The target is glycine cleavage system H protein from Bacteroidota.

Target sequence: MELPKDLHYFKEHTWVRIENKTATVGITAFAQKELGEIVYVDLPNVNHNFKQDEVFGSVEAIKTVSDLFMPLSGKIIETNEQLLKEPTLVNSNPFDNGWMVKIEIEDLRETENLLTAEQYAQLNN

Starting antibody Fv, with heavy (HC) and light (LC) chains each numbered sequentially: VH: EVQLVQSGAEVKKPGSSVKVSCKASGYTLDDYIAHWVRQAPGQGLEWIGEIYTDDGNAKYNQKFKDRATLTVDKSTSTAYMELSSLRSEDTAVYYCARSPSRRFRSPFEVWGQGTLVTVSS VL: DIQMTQSPSSVSASVGDRVTITCKASQSVSDYLAWYQQKPGKSPKLLIYKGGNLQSGVPSRFSDSGSGTDFTLTISSLQPEDFATYFCQQYYNYPRTFGGGTKVEIK

Structure prediction before any mutation:
């Protein structure tokens, strides 16, 4: 299972792409594989704030529901509205078109709590 | 557009049971979650449980698990809540409400008119 | 169980006033918070859900704010028809739980 090395990872199976004071967040290829086909993605409204490790939404697969955990504290500045029409983008393209939210990062020091691709891979073996 | 119409008021003795009905009208019944909520006189709202209308799967507030039974009759588009071993503190207005299925976390979009159940000796 | 604490329990206000009602959850409920209006002798009516989504037909003078544990409902310019009791409700986890209610009285 390939993990992009330019991303950061969180213990609850979210990935983070950091660009200055903003970040893009989604779930890993491991998470979507374990869930199976995604039928619904429940994402928060823009301008809402979440703390690191707080639930910010959920994904529903055919037989299960899983929470989405925020990898960094921040304010939602954009949501991927394509997931309303095509939630299976989370399955087919988890690290790109399957992105979920973009946030304005509240505290960059929290990146110390994130994992590298190698650390995340070891956590899930 | 969708309306929930509940059965009429009931007066019951302690130790008996009551079965309240909640009929959906105005639409063909789609896949919904039917919720049951009660409100004692002058008090707040208390969630009893929910039932999926498609497969009859039910979840209960632990407080009511041993006394409440939720069922659905798809042929009549009617949900039912039965509460057994009634006590005077069960005197309340009982509401049905609905939320969309396939969404684990949804608010209660439509409410029935309420059914007063009075338990007195 | 997630306990929902509303304040104040009642408020008296004049037509045109701004009214603010607060709701505090015993643990984070993320955005999964709804507000209901209940007029005397009537069933509850959904006003707002999931942090700012107005239910169809609800006037824009109703708004909410907050996330996690601390939420507010605001009526920006109170109208005579807004005399009612207001309830918050979390739908983040089971059992679903409601606040104790806030009665808004028009002076």
């Amino acid at each position: 299972m390939e993990l992009p090395k330019d991303l950061h990872y969180f213990k609850e199976h979210t990935w983070v792409r950091i660009e200055n004071k903003t970040a893009t967040v989604g779930i890993t290829a491991f998470a979507q594989k374990e869930l199976g086909e995604i039928v619904y993605v429940d994402l928060p409204n823009v301008n809402h704030n979440f703390k690191q490790d707080e639930v910010f939404g959920s994904v529903e697969a055919i037989k299960t529901v899983s929470d989405l955990f925020m990898p960094l504290s921040g304010k939602i500045i954009e949501t991927n509205e394509q997931l309303l029409k095509e939630p299976t983008l989370v399955n087919s393209n988890p690290f790109d078109n399957g992105w979920m939210v973009k946030i304005e990062i509240e505290d960059l020091r929290e990146t110390e709590n994130l994992l590298t691709a190698e650390q995340y891979a070891q956590l899930n073996n | 557009e969708v309306q929930l119409v509940q059965s009429g008021a009931e007066v019951k003795k302690p130790g008996s049971s009551v079965k309240v009905s909640c009929k959906a009208s105005g639409y063909t019944l789609d896949d919904y979650i039917a919720h049951w909520v009660r409100q004692a006189p002058g008090q707040g709202l208390e969630w009893i449980g929910e039932i999926y209308t498609d497969d009859g799967n039910a979840k209960y507030n632990q407080k009511f698990k041993d006394r409440a039974t939720l069922t659905v009759d798809k042929s009549t588009s009617t949900a039912y809540m039965e509460l057994s071993s009634l006590r005077s503190e069960d005197t309340a207005v009982y509401y049905c409400a609905r939320s969309p299925s396939r969404r684990f976390r949804s608010p209660f979009e439509v409410w029935g008119q309420g059914t007063l159940v009075t338990v007195s000796s | 169980d997630i306990q929902m604490t509303q304040s104040p329990s009642s408020v008296s206000a004049s037509v045109g006033d701004r009214v603010t009602i607060t709701c505090k959850a015993s643990q984070s409920v993320s955005d999964y918070l709804a507000w209901y209006q209940q007029k005397p002798g009537k069933s509850p009516k959904l006003l707002i859900y999931k942090g700012g989504n107005l239910q169809s037909g609800v006037p824009s003078r109703f708004s909410d704010s907050g996330s996690g544990t601390d939420f507010t409902l605001t009526i920006s310019s109170l109208q005579p028809e807004d005399f009612a009791t207001y309830f918050c409700q979390q739908y983040y986890n089971y059992p679903r739980t409601f606040g104790g209610g806030t009665k808004v009285e028009i002076k």

All structures and binding outcomes here are computational predictions, and none has been measured.

Q: What does LC G51K do in CDR-L2?

A: It is computed to be unfavorable, so the start remains the running best. The glycine backbone hydrogen bonds to target N45 and H48, while the lysine variant cannot be placed reliably. A long, charged side chain may be hard to accommodate here.

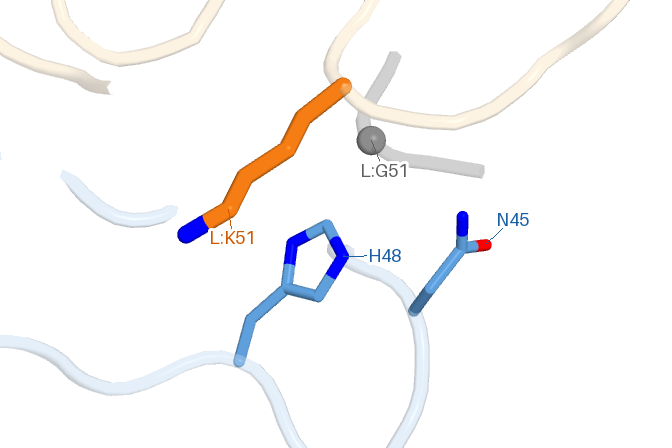
LC G51K beside target N45 and H48, with the old residue in gray, the new one in orange and the target's residues in blue. Throughout, dashed lines are the polar contacts of just the one model drawn; a bond that most other predictions lack is treated as absent in the text.

Q: How does LC S30Y fare in CDR-L1?

A: The modelled interaction gets much weaker, and serine stays. Its small side chain hydrogen bonds to the backbone of target V55. Tyrosine may be too bulky for that close approach, though the variant's pose is uncertain.

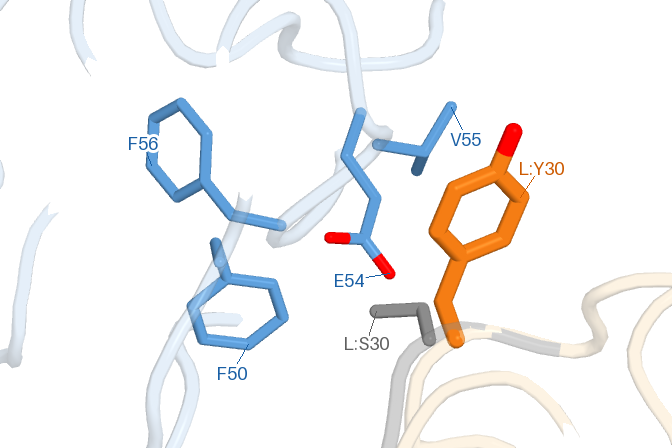
LC S30Y with target F50, E54, V55 and F56.

Q: What about HC R103K together with LC N53G/Y92V?

A: This variant is computed to be strongly unfavorable and is dropped. In the running best, HC R103 rests against target Y40, LC N53 hydrogen bonds to target N45, and LC Y92 touches target V55. All three replacements are smaller, but without a dependable pose or separate tests, none can be singled out.

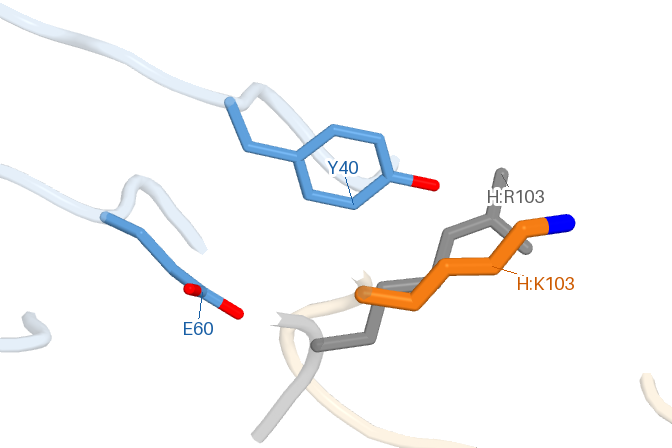
HC R103K near target Y40 and E60, with the variant laid onto the earlier design's pose.

Q: Back in CDR-L2, what happens with LC G51V?

A: The modelled interaction gets stronger, making this the running best. Valine keeps the backbone hydrogen bonds to target N45 and H48 and adds packing against H48. A compact, nonpolar side chain seems to fill space that glycine leaves empty and lysine fits poorly.

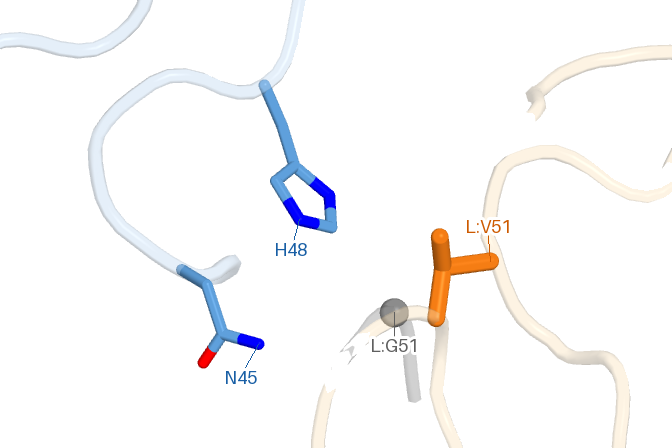
LC G51V beside target N45 and H48.

Q: What comes of combining HC R102K with LC S30R/D31G?

A: The result is computed to be highly unfavorable, and none of it is kept. Beforehand, HC R102 only grazes target E60, LC S30 bonds to the target V55 backbone, and LC D31 hydrogen bonds to target H48 while packing against H48 and F50. Disturbing CDR-L1 is a plausible cause, but the variant has no trustworthy placement.

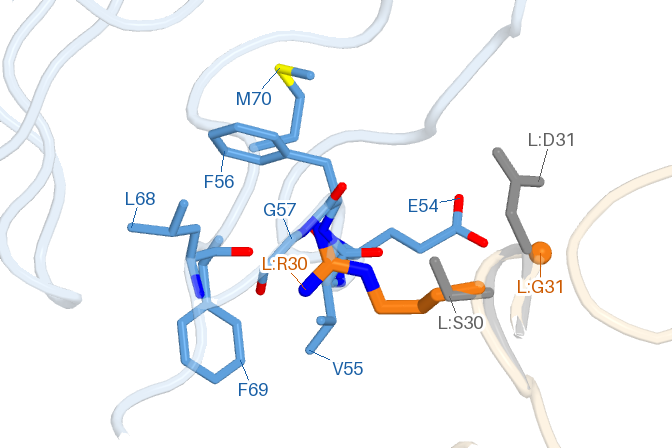
LC S30R/D31G overlaid on the earlier design's pose, near target residues including E54, V55, F56 and F69.

Q: Does HC A34D in CDR-H1 make a difference?

A: It is computed to be favorable and joins the running best. Neither alanine nor aspartate holds a steady contact with the target. Elsewhere, HC F104 gains packing against target E60 and T64, and LC S30 against target V55. The effect may be indirect, since the contacts do not show how position 34 causes it.

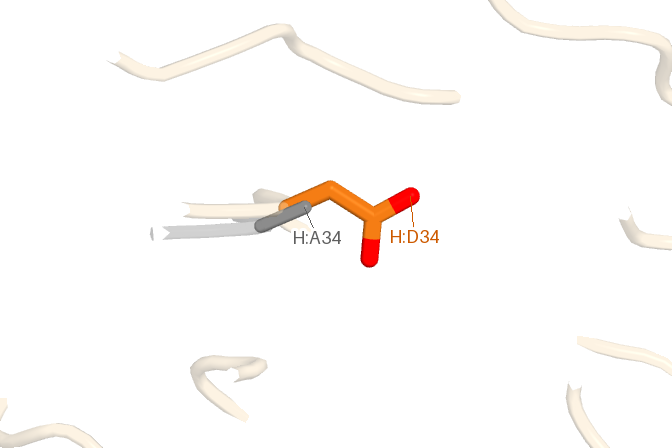
HC A34D, with no target residue close enough to draw.

Q: How does HC R103K do alongside LC D31P/Y92W?

A: The modelled interaction becomes far weaker, leaving the running best unchanged. There, HC R103 lies against target Y40, LC D31 engages target H48 and F50, and LC Y92 now packs against and hydrogen bonds to target D67. Proline restricts the backbone and tryptophan lacks tyrosine's hydroxyl, but with three mutations and an uncertain pose, the cause stays open.

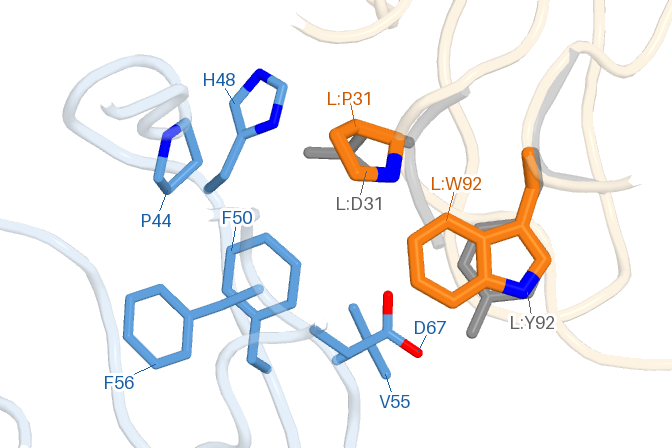
LC D31P/Y92W laid onto the earlier design's pose, with target P44, H48, F50, V55, F56 and D67.

Q: What is the effect of HC N57E in CDR-H2?

A: The modelled interaction strengthens, and the mutation is carried forward. Asparagine has no lasting target contact, whereas glutamate forms a salt bridge with target K63. Offering this loop lysine a negative charge probably explains the gain.

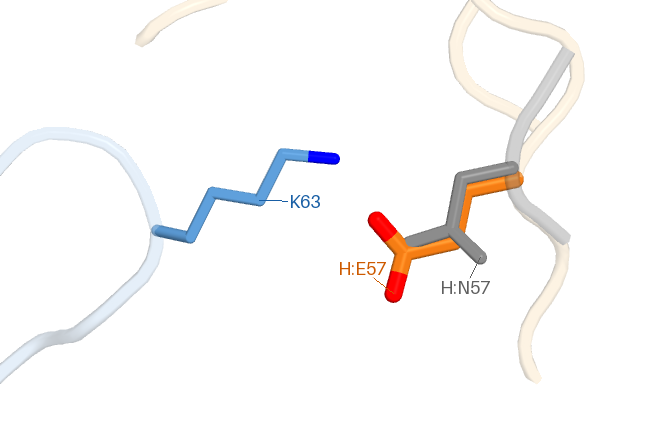
HC N57E and target K63.

Q: What follows from HC L29S/F104R plus LC D31I?

A: Together they are computed to be favorable, and all three enter the running best. HC position 29 has no steady target contact either way. HC F104 makes a backbone hydrogen bond to target E60 and packs against E60, K63, T64 and V65; arginine keeps the V65 packing and bonds to the K63 backbone.

LC D31I trades a hydrogen bond to target H48 for packing against target P44 and F50, nonpolar partners that suit isoleucine. The combination also brings HC R102 near target K63, a potentially repulsive pairing.

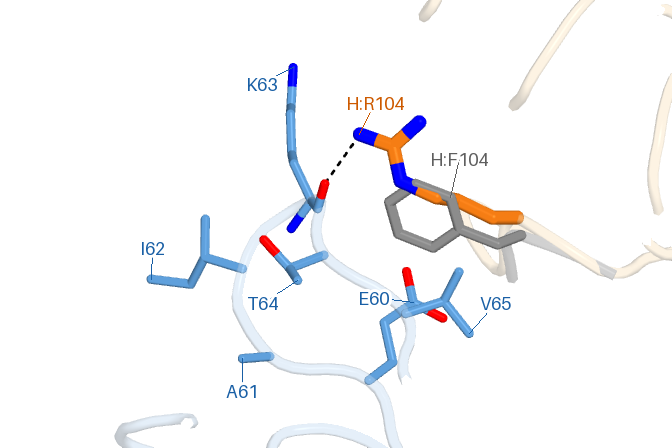
HC F104R along target residues E60 through V65.

Q: What if HC R104F alone restores the phenylalanine?

A: The modelled interaction is essentially unchanged, so arginine stays. Phenylalanine recovers its backbone bond to target E60 and its broader packing, but gives up the bond to the target K63 backbone. The previous gain therefore probably comes from HC L29S, LC D31I or both.

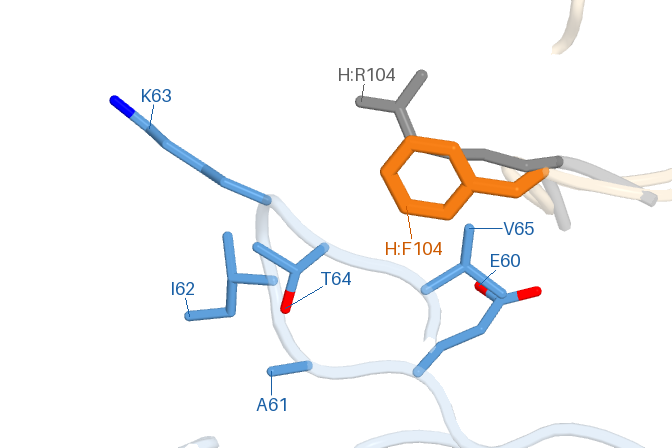
HC R104F along target residues E60 through V65.

Q: How does shortening a side chain with HC E57D play out?

A: It is computed to be neutral, and glutamate is retained. Both acids form the salt bridge with target K63, suggesting that charge matters more than length. HC R102 also ceases to sit close to that lysine, with no evident net benefit.

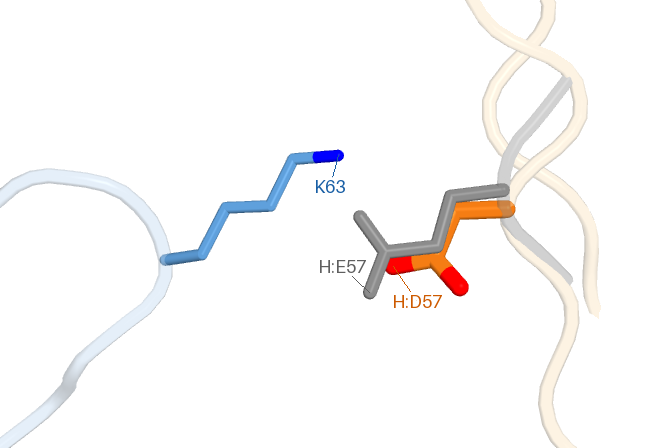
HC E57D and target K63.

Q: What does HC R103L do in CDR-H3?

A: The modelled interaction gets weaker, so arginine remains. Leucine still lies against target Y40 and also touches target E60. A nonpolar group may be a poorer neighbor for that acid than a positively charged one.

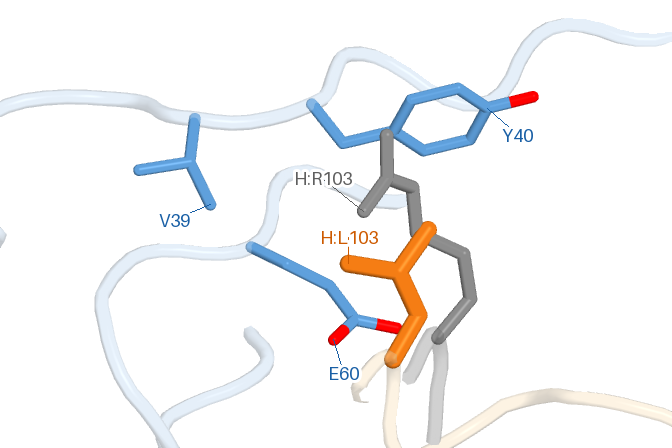
HC R103L with target V39, Y40 and E60.

Q: And LC I31L in CDR-L1?

A: The modelled interaction holds about steady, and the running best keeps isoleucine. Leucine preserves packing against target F50 while exchanging P44 for H48, and HC R104 gains a backbone hydrogen bond to target E60. This patch appears to accept either hydrophobic shape.

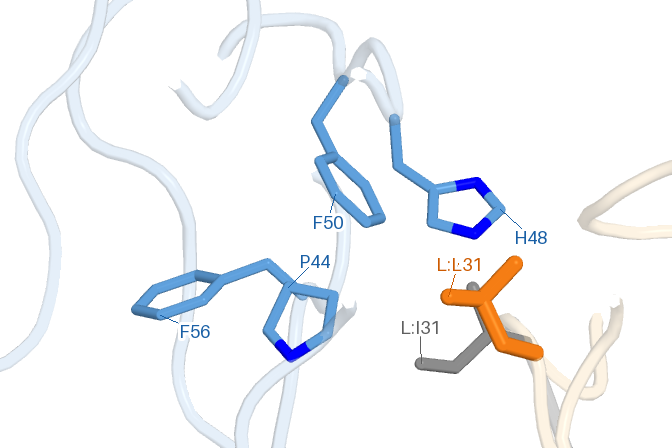
LC I31L among target P44, H48, F50 and F56.

Q: What happens when HC R102Y accompanies LC Y32L/V51K?

A: The variant is computed to be very unfavorable and is set aside. It removes the positive charge near target K63, but also replaces LC V51, which packs against target H48, and LC Y32, which hydrogen bonds to target D42 and S58. No reliable pose emerges. Losing the tyrosine hydroxyl could contribute, as could the lysine, already unfavorable in place of glycine.

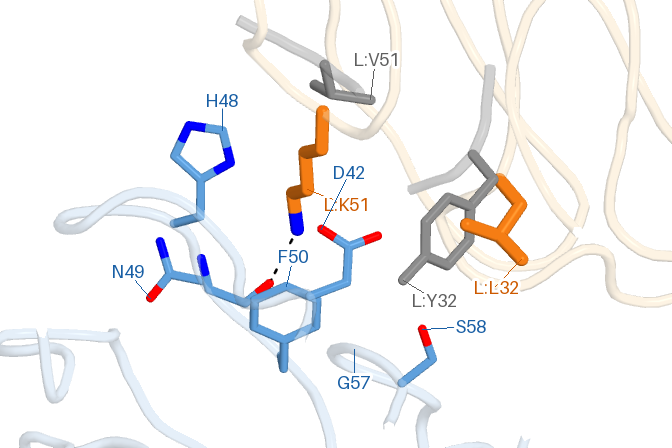
LC Y32L/V51K with target D42, H48, N49, F50, G57 and S58.

Q: Where does LC Y92N in CDR-L3 lead?

A: To a much weaker modelled interaction, so tyrosine stays. Tyrosine both packs against and hydrogen bonds to target D67, while asparagine makes no stable contact, probably for lack of reach. HC R105 also loses its packing against target V65, and LC Y32 loses a hydrogen bond to target S58, suggesting that LC Y92 supports the surrounding interface.

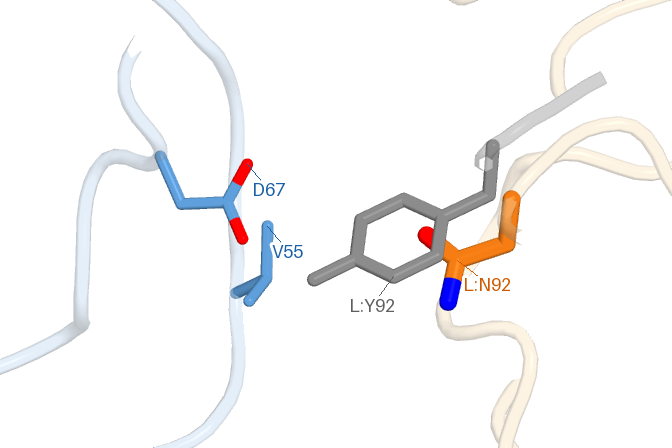
LC Y92N near target V55 and D67.

Q: How does HC R104Q compare?

A: It is computed to make little difference and is not adopted. Like arginine, glutamine hydrogen bonds to the target K63 backbone and rests against target V65. A positive charge seems unnecessary here.

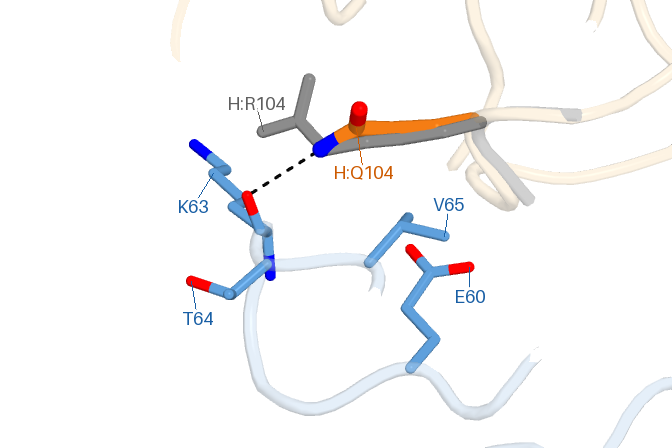
HC R104Q with target E60, K63, T64 and V65.

Q: What about HC E57Q/R102F with LC Y92N?

A: The modelled interaction weakens sharply, and the running best stands. The mutations remove both an attractive and a repulsive charge near target K63, along with the tyrosine that engages target D67. The pose is uncertain. LC Y92N is very costly alone and could suffice, so little can be concluded about the other two.

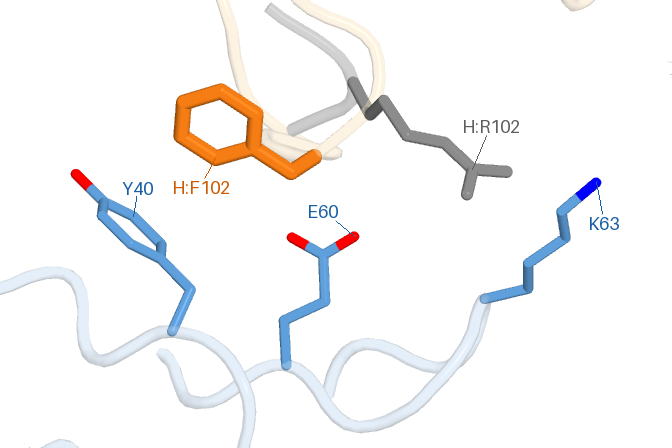
HC R102F near target Y40, E60 and K63, with the variant overlaid on the earlier design's pose.

The overall best carries HC L29S/A34D/N57E/F104R and LC D31I/G51V. Its modelled interaction is much stronger than the start's, and its interface is predicted with confidence.

Final sequence: VH: EVQLVQSGAEVKKPGSSVKVSCKASGYTSDDYIDHWVRQAPGQGLEWIGEIYTDDGEAKYNQKFKDRATLTVDKSTSTAYMELSSLRSEDTAVYYCARSPSRRRRSPFEVWGQGTLVTVSS VL: DIQMTQSPSSVSASVGDRVTITCKASQSVSIYLAWYQQKPGKSPKLLIYKVGNLQSGVPSRFSDSGSGTDFTLTISSLQPEDFATYFCQQYYNYPRTFGGGTKVEIK

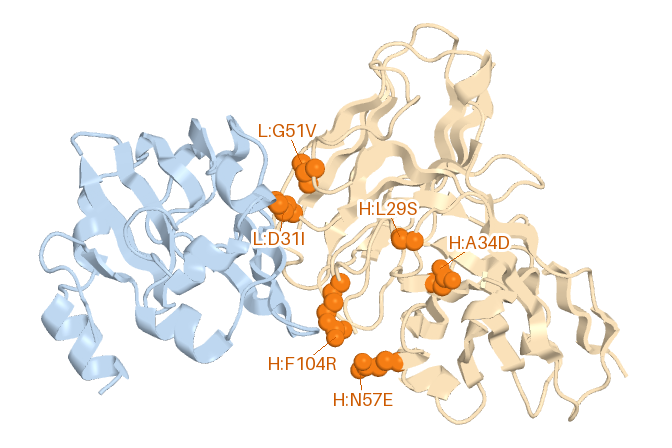
The final complex, with the target in pale blue, the binder in pale orange and side chains that differ from the start as orange spheres.

For this target, the predictions favor complementary charges. Acidic HC D55 and E57 meet target K63, with aspartate serving equally at 57, while LC K50 and HC R105 pair with target D42 and D67. Tyrosines at LC 32 and 92 add packing and hydrogen bonds to those same target acids.

Around target P44, H48 and F50, they favor modest hydrophobic side chains: valine at LC 51 and isoleucine or leucine at LC 31. Small, polar LC S30 suits the target V55 backbone, and arginine is preferred at HC 103 against target Y40. HC 104 accepts arginine, phenylalanine or glutamine, and aspartate is favored at HC 34 despite having no steady contact.

The changes they argue against are bulk at LC 30, lysine at LC 51, leucine at HC 103 and giving up the tyrosine at LC 92.